# Mutating a minibinder against ribosomal protein bL21

The target is large ribosomal subunit protein bL21 from Gammaproteobacteria.

Target sequence: MYAVFESGGKQHRVVPGETLTLERLDAPIGSDVSFDSVLMVKDQEKDKVSVGTPYLANCKVNARVVSHSRQPKITVIKFKRRKNYLRRKGHRQHTTLVEITSIEQKGK

Starting binder: GDDDFAEILQDLIQVAKKNPDDPEILRRIRFYLERFLAQADSEGFRLEAREIYRYVKRLIEKQ

Backbone model:
């Protein structure tokens, strides 16, 4: 069974038990989060694919927050040369690692 | 990765074959193909996805 959901403007194909890096979520490590912007779900045992228009109304992807991270610290290396250069507006990506716990599908 | 997108694409093609006259399904497949082409870095997947994209686009335009 897999689902495709949208987070941070990107589509993510996931299965239960998989870890996934997403755009930063404002949730504590160890907490549960749910994603309801589910675009499609495949039930591999039933060989059934459900496709949303654009989202499936009765589907959720559940996950648990594993960690939060920032992109590599290239700005820190440049700081050793010029102290004020530390303040450049960067394209830092703030990310959150989650573990997918379940895919819910209701509405039979 | 590109293997994940290939699986999604194959599943969407099977849905299209089972629902050839459903314009919502065809438009949805086109939407996914456009997104996957933007995210894919594999040359082999890009070529395959472009062939399928042209096929789906022709089906939508015939409706």
């Amino acid at each position: 069974m897999y689902a495709v959901f949208e987070s941070g403007g990107k589509q993510h194909r996931v299965v239960p038990g998989e870890t996934l890096t997403l755009e930063r979520l404002d949730a504590p490590i160890g907490s549960d989060v749910s994603f309801d912007s589910v675009l499609m779900v495949k039930d591999q045992e039933k060989d059934k694919v459900s496709v949303g228009t654009p989202y499936l109304a009765n589907c959720k992807v559940n996950a648990r927050v594993v960690s939060h991270s920032r992109q590599p610290k290239i700005t820190v290396i440049k700081f050793k040369r010029r102290k004020n250069y530390l303040r450049r507006k960067g394209h830092r990506q703030h990310t959150t690692l989650v573990e997918i716990t379940s895919i819910e599908q209701k509405g039979k | 990765g590109d293997d994940d997108f290939a699986e999604i694409l194959q599943d969407l093609i099977q849905v299209a074959k089972k629902n050839p006259d459903d314009p919502e399904i065809l438009r949805r497949i086109r939407f996914y193909l456009e997104r996957f082409l933007a995210q894919a870095d594999s040359e082999g997947f890009r070529l395959e996805a472009r062939e399928i994209y042209r096929y789906v686009k022709r089906l939508i335009e015939k409706q």

All structures and binding changes here come from a model's predictions for each variant, and none is measured.

## Candidate 1: L12R, R28A, R35K

With L12R, R28A and R35K in place, the binder is predicted to underperform the starting design. Originally, Leu12 rests on target Met40, Arg28 lies along target Val51 and Pro54 and hydrogen-bonds to the Gly52 backbone, and Arg35 meets target Gln11. The variant has no reliable placement. A charge beside nonpolar Met40 may be costly, but the three effects cannot be separated.

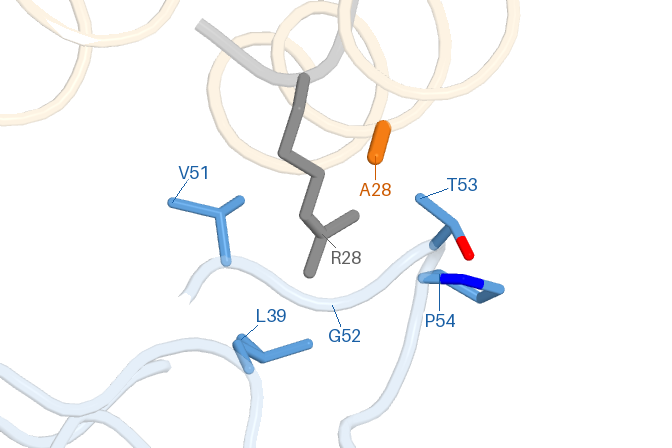
R28A near target Val51, Gly52 and Pro54, with the old side chain gray, the new one orange and target residues blue. These views use one predicted model apiece and draw its polar contacts as dashes; only those that persist from model to model count as bonds in the text.

## Candidate 2: E24L, R28M

Following E24L and R28M, predicted binding is about as strong as before. Leu24 touches target Thr53, as the glutamate does. Met28 keeps the arginine's contacts with target Val51 and Pro54 without its hydrogen bond, suggesting that a long nonpolar chain can suffice here. The starting design stays.

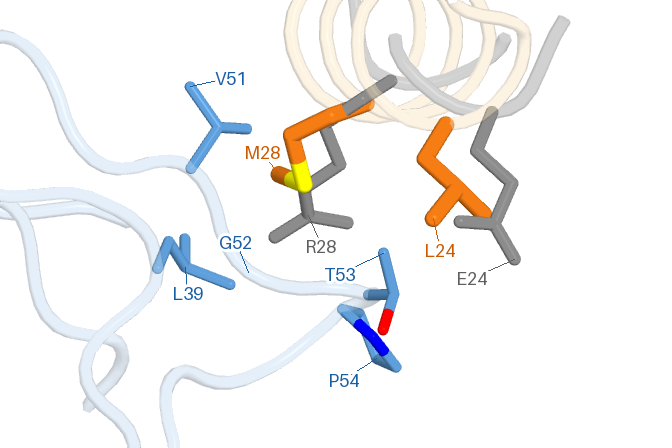
R28M and E24L near target Val51, Thr53 and Pro54.

## Candidate 3: E7I

The E7I variant is expected to bind about as strongly and is not kept. Glu7, in the first helix, forms a salt bridge with target Arg13 and a hydrogen bond with target Gln44. Isoleucine gives up both but lies against target Tyr2 and Arg13, which may compensate, although binder Ile8 loses touch with Tyr2.

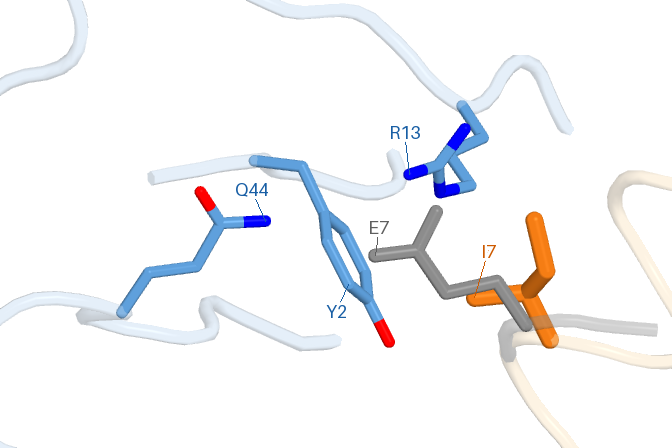
E7I with target Tyr2, Arg13 and Gln44.

## Candidate 4: D11M, L12V

With D11M and L12V, the binder's modelled hold loosens, and no dependable pose emerges. Methionine cannot reproduce Asp11's hydrogen bond to target Tyr2 or its salt bridge to target Lys42, while valine has less reach toward target Met40 than Leu12. Either could explain the decline.

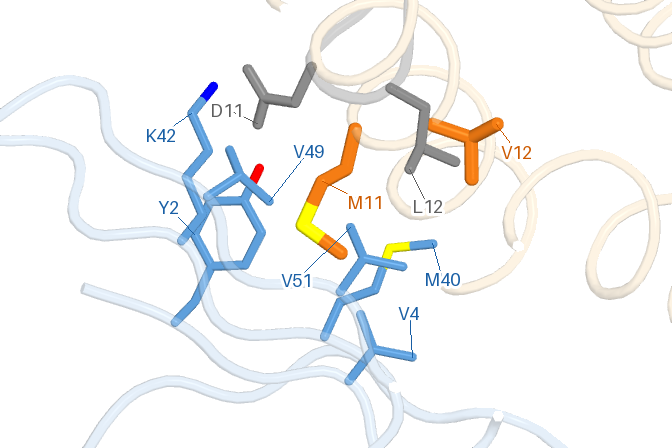
D11M and L12V near target Tyr2, Met40 and Lys42.

## Candidate 5: R35K

With R35K in place, the binder is predicted to roughly match the starting design, which stays. Lysine keeps the positive charge and the contact with target Gln11. This points toward the other two mutations as the trouble in candidate 1.

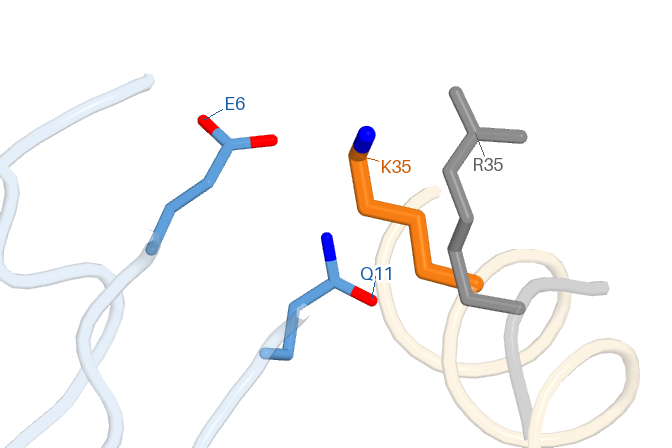
R35K with target Glu6 and Gln11.

## Candidate 6: L12F, K18R, E24I

Following L12F, K18R and E24I, computed binding is weaker and the binder's position is uncertain. Lys18 only grazes target Asp47, and position 24, beside target Thr53, tolerates leucine in candidate 2. Crowding at target Met40 by the Phe12 ring is therefore a plausible, unconfirmed cause.

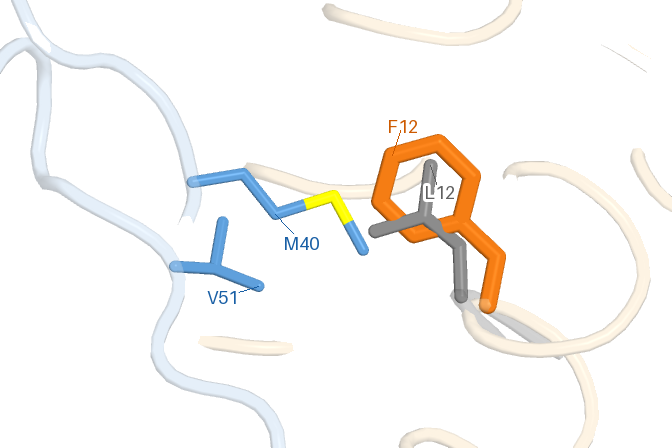
L12F with target Met40 and Val51.

## Candidate 7: I8Q, D11L, V15E

The I8Q, D11L and V15E variant is expected to bind less strongly, and it lacks a trustworthy pose. Ile8 normally nestles among target Tyr2, Val4, Arg13 and Met40, and Val15 covers target Val49. The mutations make both sites polar while removing Asp11's polar bonds, reversing the chemistry along the first helix.

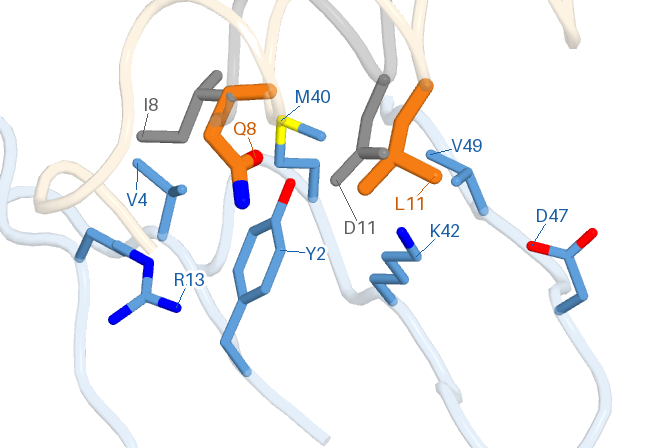
D11L and I8Q overlaid on the earlier pose, near target Tyr2, Val4, Met40 and Lys42.

## Candidate 8: I8V

With I8V, the predicted hold tightens greatly, making this the best design so far. Valine is one carbon smaller yet still touches target Tyr2, Val4, Arg13 and Met40. Binder Phe5 now reaches target Gln11, His12 and Arg13, suggesting that the smaller side chain lets the helix settle differently. The gain comes despite Arg28 losing target Gly52 and Pro54, and Tyr32 losing its hydrogen bond to the target Leu39 backbone.

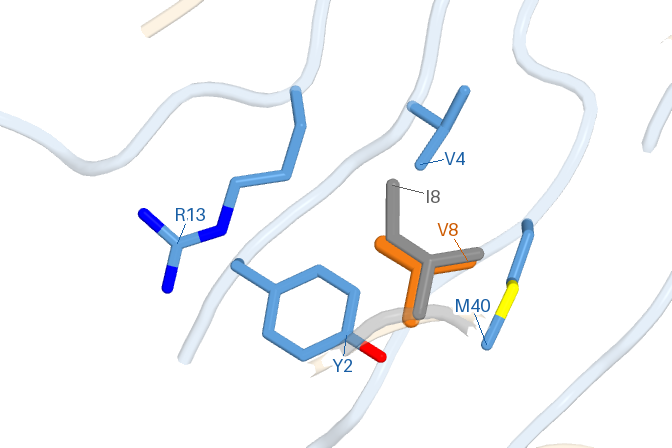
I8V among target Tyr2, Val4, Arg13 and Met40.

## Candidate 9: L12N

With L12N in place, the binder is predicted to fall far below the best design so far, with no credible pose. Asparagine is close to leucine in size but offers a polar amide to target Met40. This isolated change suggests that position 12 needs nonpolar character, and the earlier valine and phenylalanine variants hint that shape matters too.

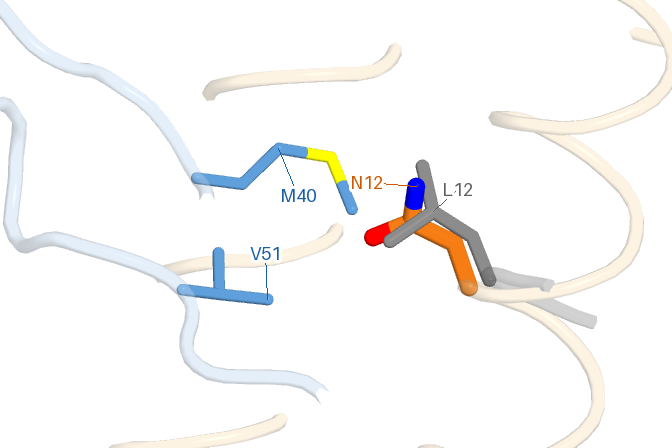
L12N with target Met40 and Val51.

## Candidate 10: E7S, E24T, I25W

Following E7S, E24T and I25W, modelled binding is much weaker. Ser7 loses the bonds to target Arg13 and Gln44, with little of the packing that isoleucine offers. Thr24 has no lasting contact, and bulky Trp25 takes over Ile25's contact with target Val51. Binder Leu12 and Tyr32 gain contacts, but Phe5 leaves target Gln11, His12 and Arg13, suggesting a less favorable seating.

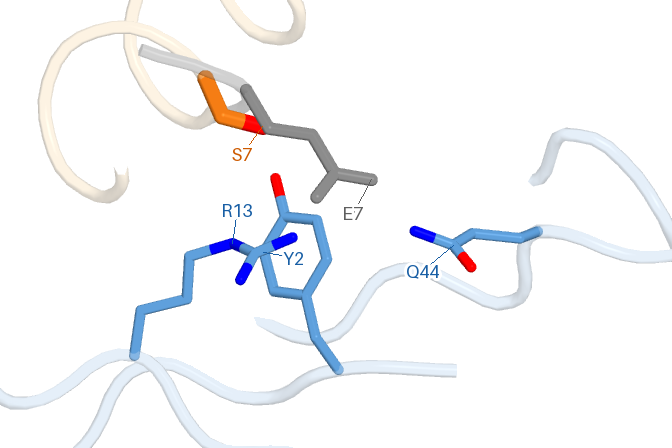
E7S with target Tyr2, Arg13 and Gln44.

## Candidate 11: D2S, R28E, Y32E

The D2S, R28E and Y32E variant is expected to bind far less strongly and cannot be placed reliably. In the best design so far, Asp2 hydrogen-bonds to target His12, Arg28 to the target Val51 backbone, and Tyr32 to target Gln11 while leaning on Leu39. The new glutamates probably suit the nonpolar Val51 and Leu39 poorly, though losing Asp2 may contribute.

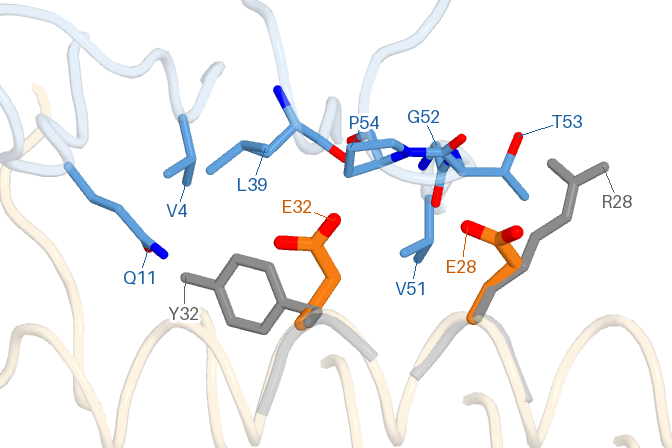
Y32E and R28E overlaid on the earlier pose, near target Gln11, Leu39 and Val51.

## Candidate 12: D4G, F31M

With D4G and F31M, the computed hold tightens, and this becomes the best design so far. Gly4 gives up the aspartate's salt bridge with target Arg13. On the second helix, flexible Met31 reaches target Thr53 and Pro54, where Phe31 has no consistent contact. That packing may explain the gain, but neither mutation is tried alone.

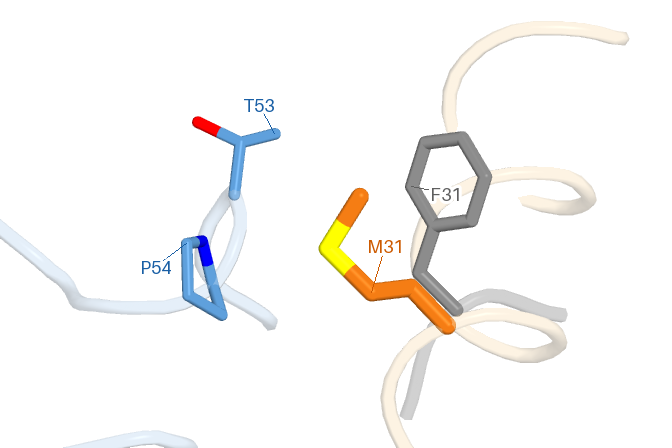
F31M with target Thr53 and Pro54.

## Candidate 13: R35E

With R35E in place, the binder is predicted to underperform the best design so far by a wide margin. In that design, Arg35 forms a salt bridge with target Glu6, touches Pro54 and hydrogen-bonds to Tyr55. Glutamate instead bonds to target Gln11, and binder Phe5 loses its contacts with target Gln11, His12 and Arg13. Repulsion from Glu6 is a likely cause, consistent with the earlier tolerance of lysine.

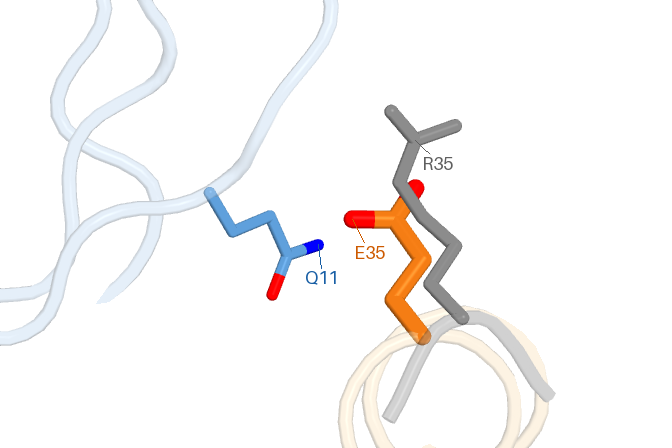
R35E near target Gln11, with the old binder overlaid on the new pose.

## Candidate 14: F5R, E7Q, V8A

Following F5R, E7Q and V8A, predicted binding is weaker. Arg5 keeps only target Gln11 from the phenylalanine's broad patch, Gln7 loses the salt bridge to target Arg13, and Ala8 no longer reaches target Val4 or Arg13. A new salt bridge between binder Lys18 and target Asp47 apparently cannot offset the thinner packing.

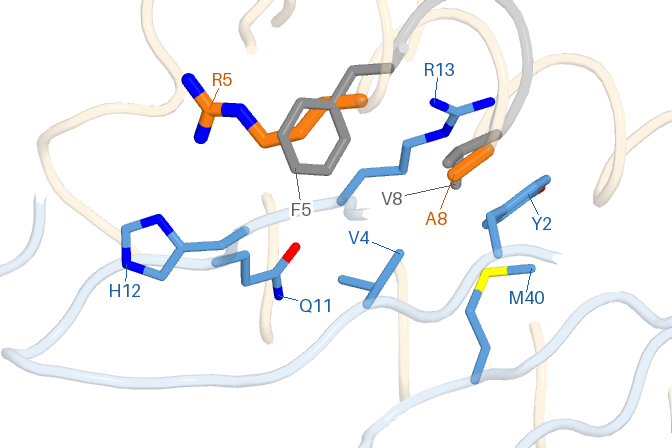
V8A and F5R near target Val4, Gln11, Arg13 and Met40.

## Candidate 15: Y32F, Q39I, D41E

The Y32F, Q39I and D41E variant is expected to bind about as strongly and is not kept. Phe32 trades the tyrosine's hydrogen bond to target Gln11 for nonpolar contact spanning target Val4, Leu39 and Met40. Ile39 loses a hydrogen bond to the target Gln11 backbone, and Glu41 loses the salt bridge to target Lys10. Gains and losses may cancel.

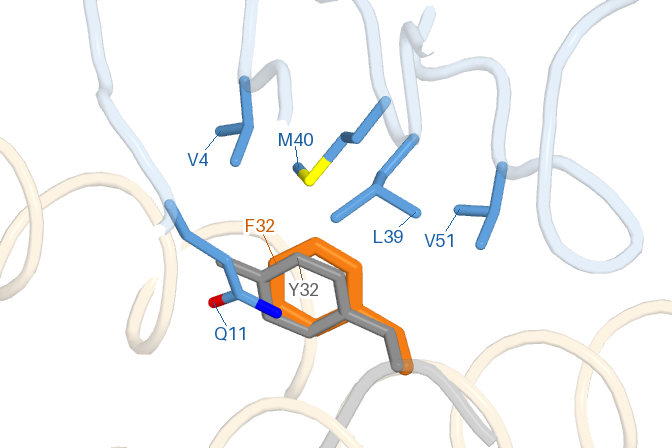
Y32F near target Val4, Gln11, Leu39 and Met40.

## Candidate 16: K18H, R28L, R35H

With K18H, R28L and R35H, the modelled hold loosens sharply, leaving no reliable pose. Lys18 has only a marginal contact to lose. Leu28 cannot hydrogen-bond to the target Val51 backbone, and His35, shorter and mostly neutral, is a poor partner for target Glu6. The two arginine losses are the likelier causes.

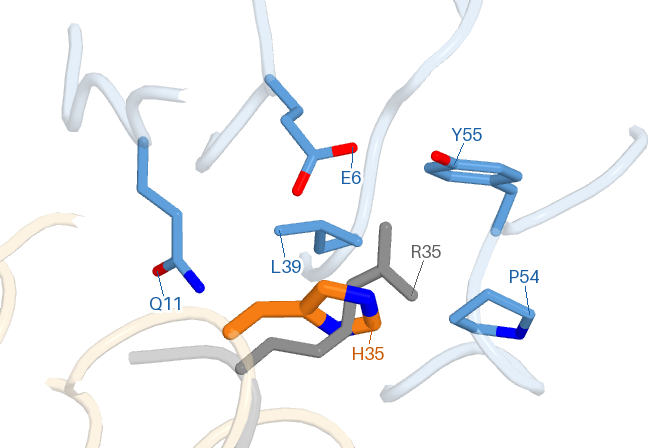
R35H overlaid on the earlier pose, near target Glu6, Pro54 and Tyr55.

## Candidate 17: G4F

With G4F in place, the binder is predicted to fall well short of the best design so far. Like glycine, phenylalanine only brushes target Arg13, so its own contacts do not explain the drop. The effect may be indirect: binder Phe5 loses target His12, Ile25 loses target Val51, and Arg28 loses its hydrogen bond there, although Asp11 and Tyr32 gain contacts.

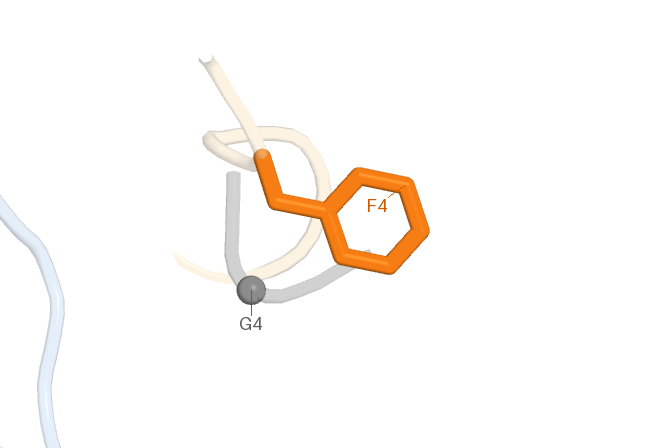
G4F with the old binder overlaid on the new pose and no target residue close enough to draw.

## Candidate 18: I25L, F36L

Following I25L and F36L, computed binding is weaker. Leu25 fails to keep the isoleucine's contact with target Val51, while position 36 only skims target Gln11 either way. Binder Val8 also loses target Val4, and Met31 loses target Thr53 and Pro54. This packing seems to matter more than the new polar bonds from binder Gly4 and Lys18.

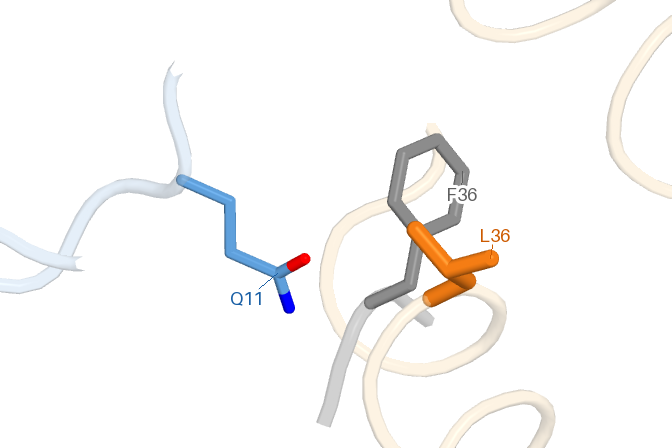
F36L with target Gln11.

## Candidate 19: F5W, Y32F, S42N

The F5W, Y32F and S42N variant is expected to bind more strongly and is kept. Trp5 lays a larger ring over the same target residues, Val4, Gln11, His12 and Arg13. Phe32 again exchanges a hydrogen bond for packing across target Val4, Leu39 and Met40, this time with binder Gln39 and Asp41 retained. Position 42 makes no lasting contact before or after, so the rings probably supply the gain, in unknown shares.

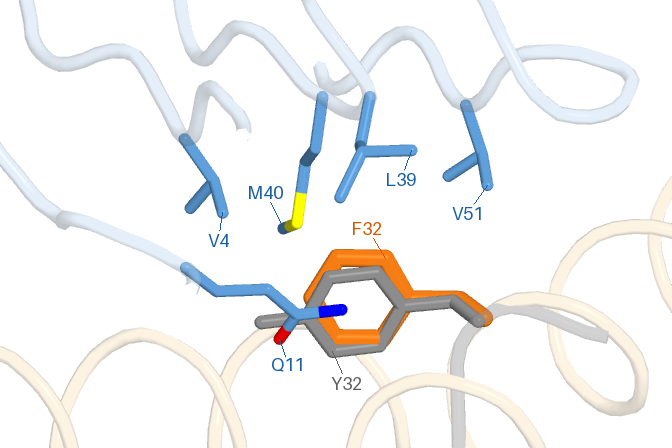
Y32F beside target Val4, Gln11, Leu39 and Met40.

## What the predictions favor

The best design overall is candidate 19, carrying D4G, F5W, I8V, F31M, Y32F and S42N. It has a confidently modelled interface and is predicted to bind far more strongly than the starting design.

Final binder: GDDGWAEVLQDLIQVAKKNPDDPEILRRIRMFLERFLAQADNEGFRLEAREIYRYVKRLIEKQ

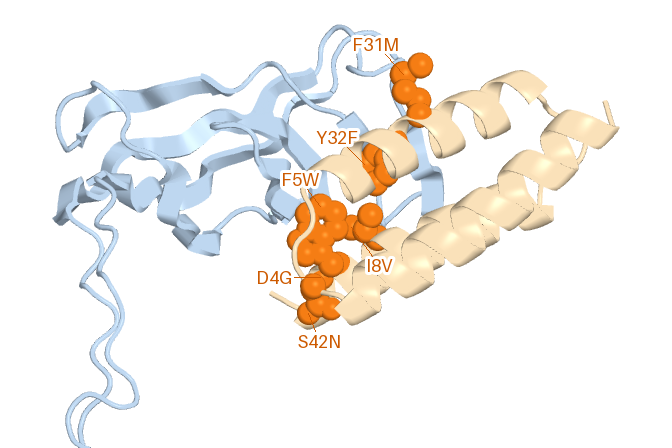
The final complex, with the target pale blue, the binder pale orange and side chains that differ from the start as orange spheres.

The predictions favor a closely fitted nonpolar center over target Val4, Leu39 and Met40, built from binder Val8, Leu12 and Phe32. A large aromatic at binder position 5 extends it toward target Gln11, His12 and Arg13. Binder Val15 and Ile25 cover target Val49 and Val51, while Met31 reaches target Thr53 and Pro54. The clearest single-mutation evidence supports valine at 8 and leucine at 12.

Around this center, the models favor matching charges: binder Asp11 with target Lys42, Arg35 with target Glu6, and Asp41 with target Lys10. Binder Arg28 and Gln39 add hydrogen bonds to the target backbone. Binder Glu7 pairs with target Arg13, although isoleucine serves about as well in the starting design.

The clearest things to avoid are a polar residue at binder position 12, a negative charge at 35 and a bulky ring at 4. Combined mutations also caution against acids at 28 and 32, alanine or glutamine at 8, and replacing Asp11 or Ile25.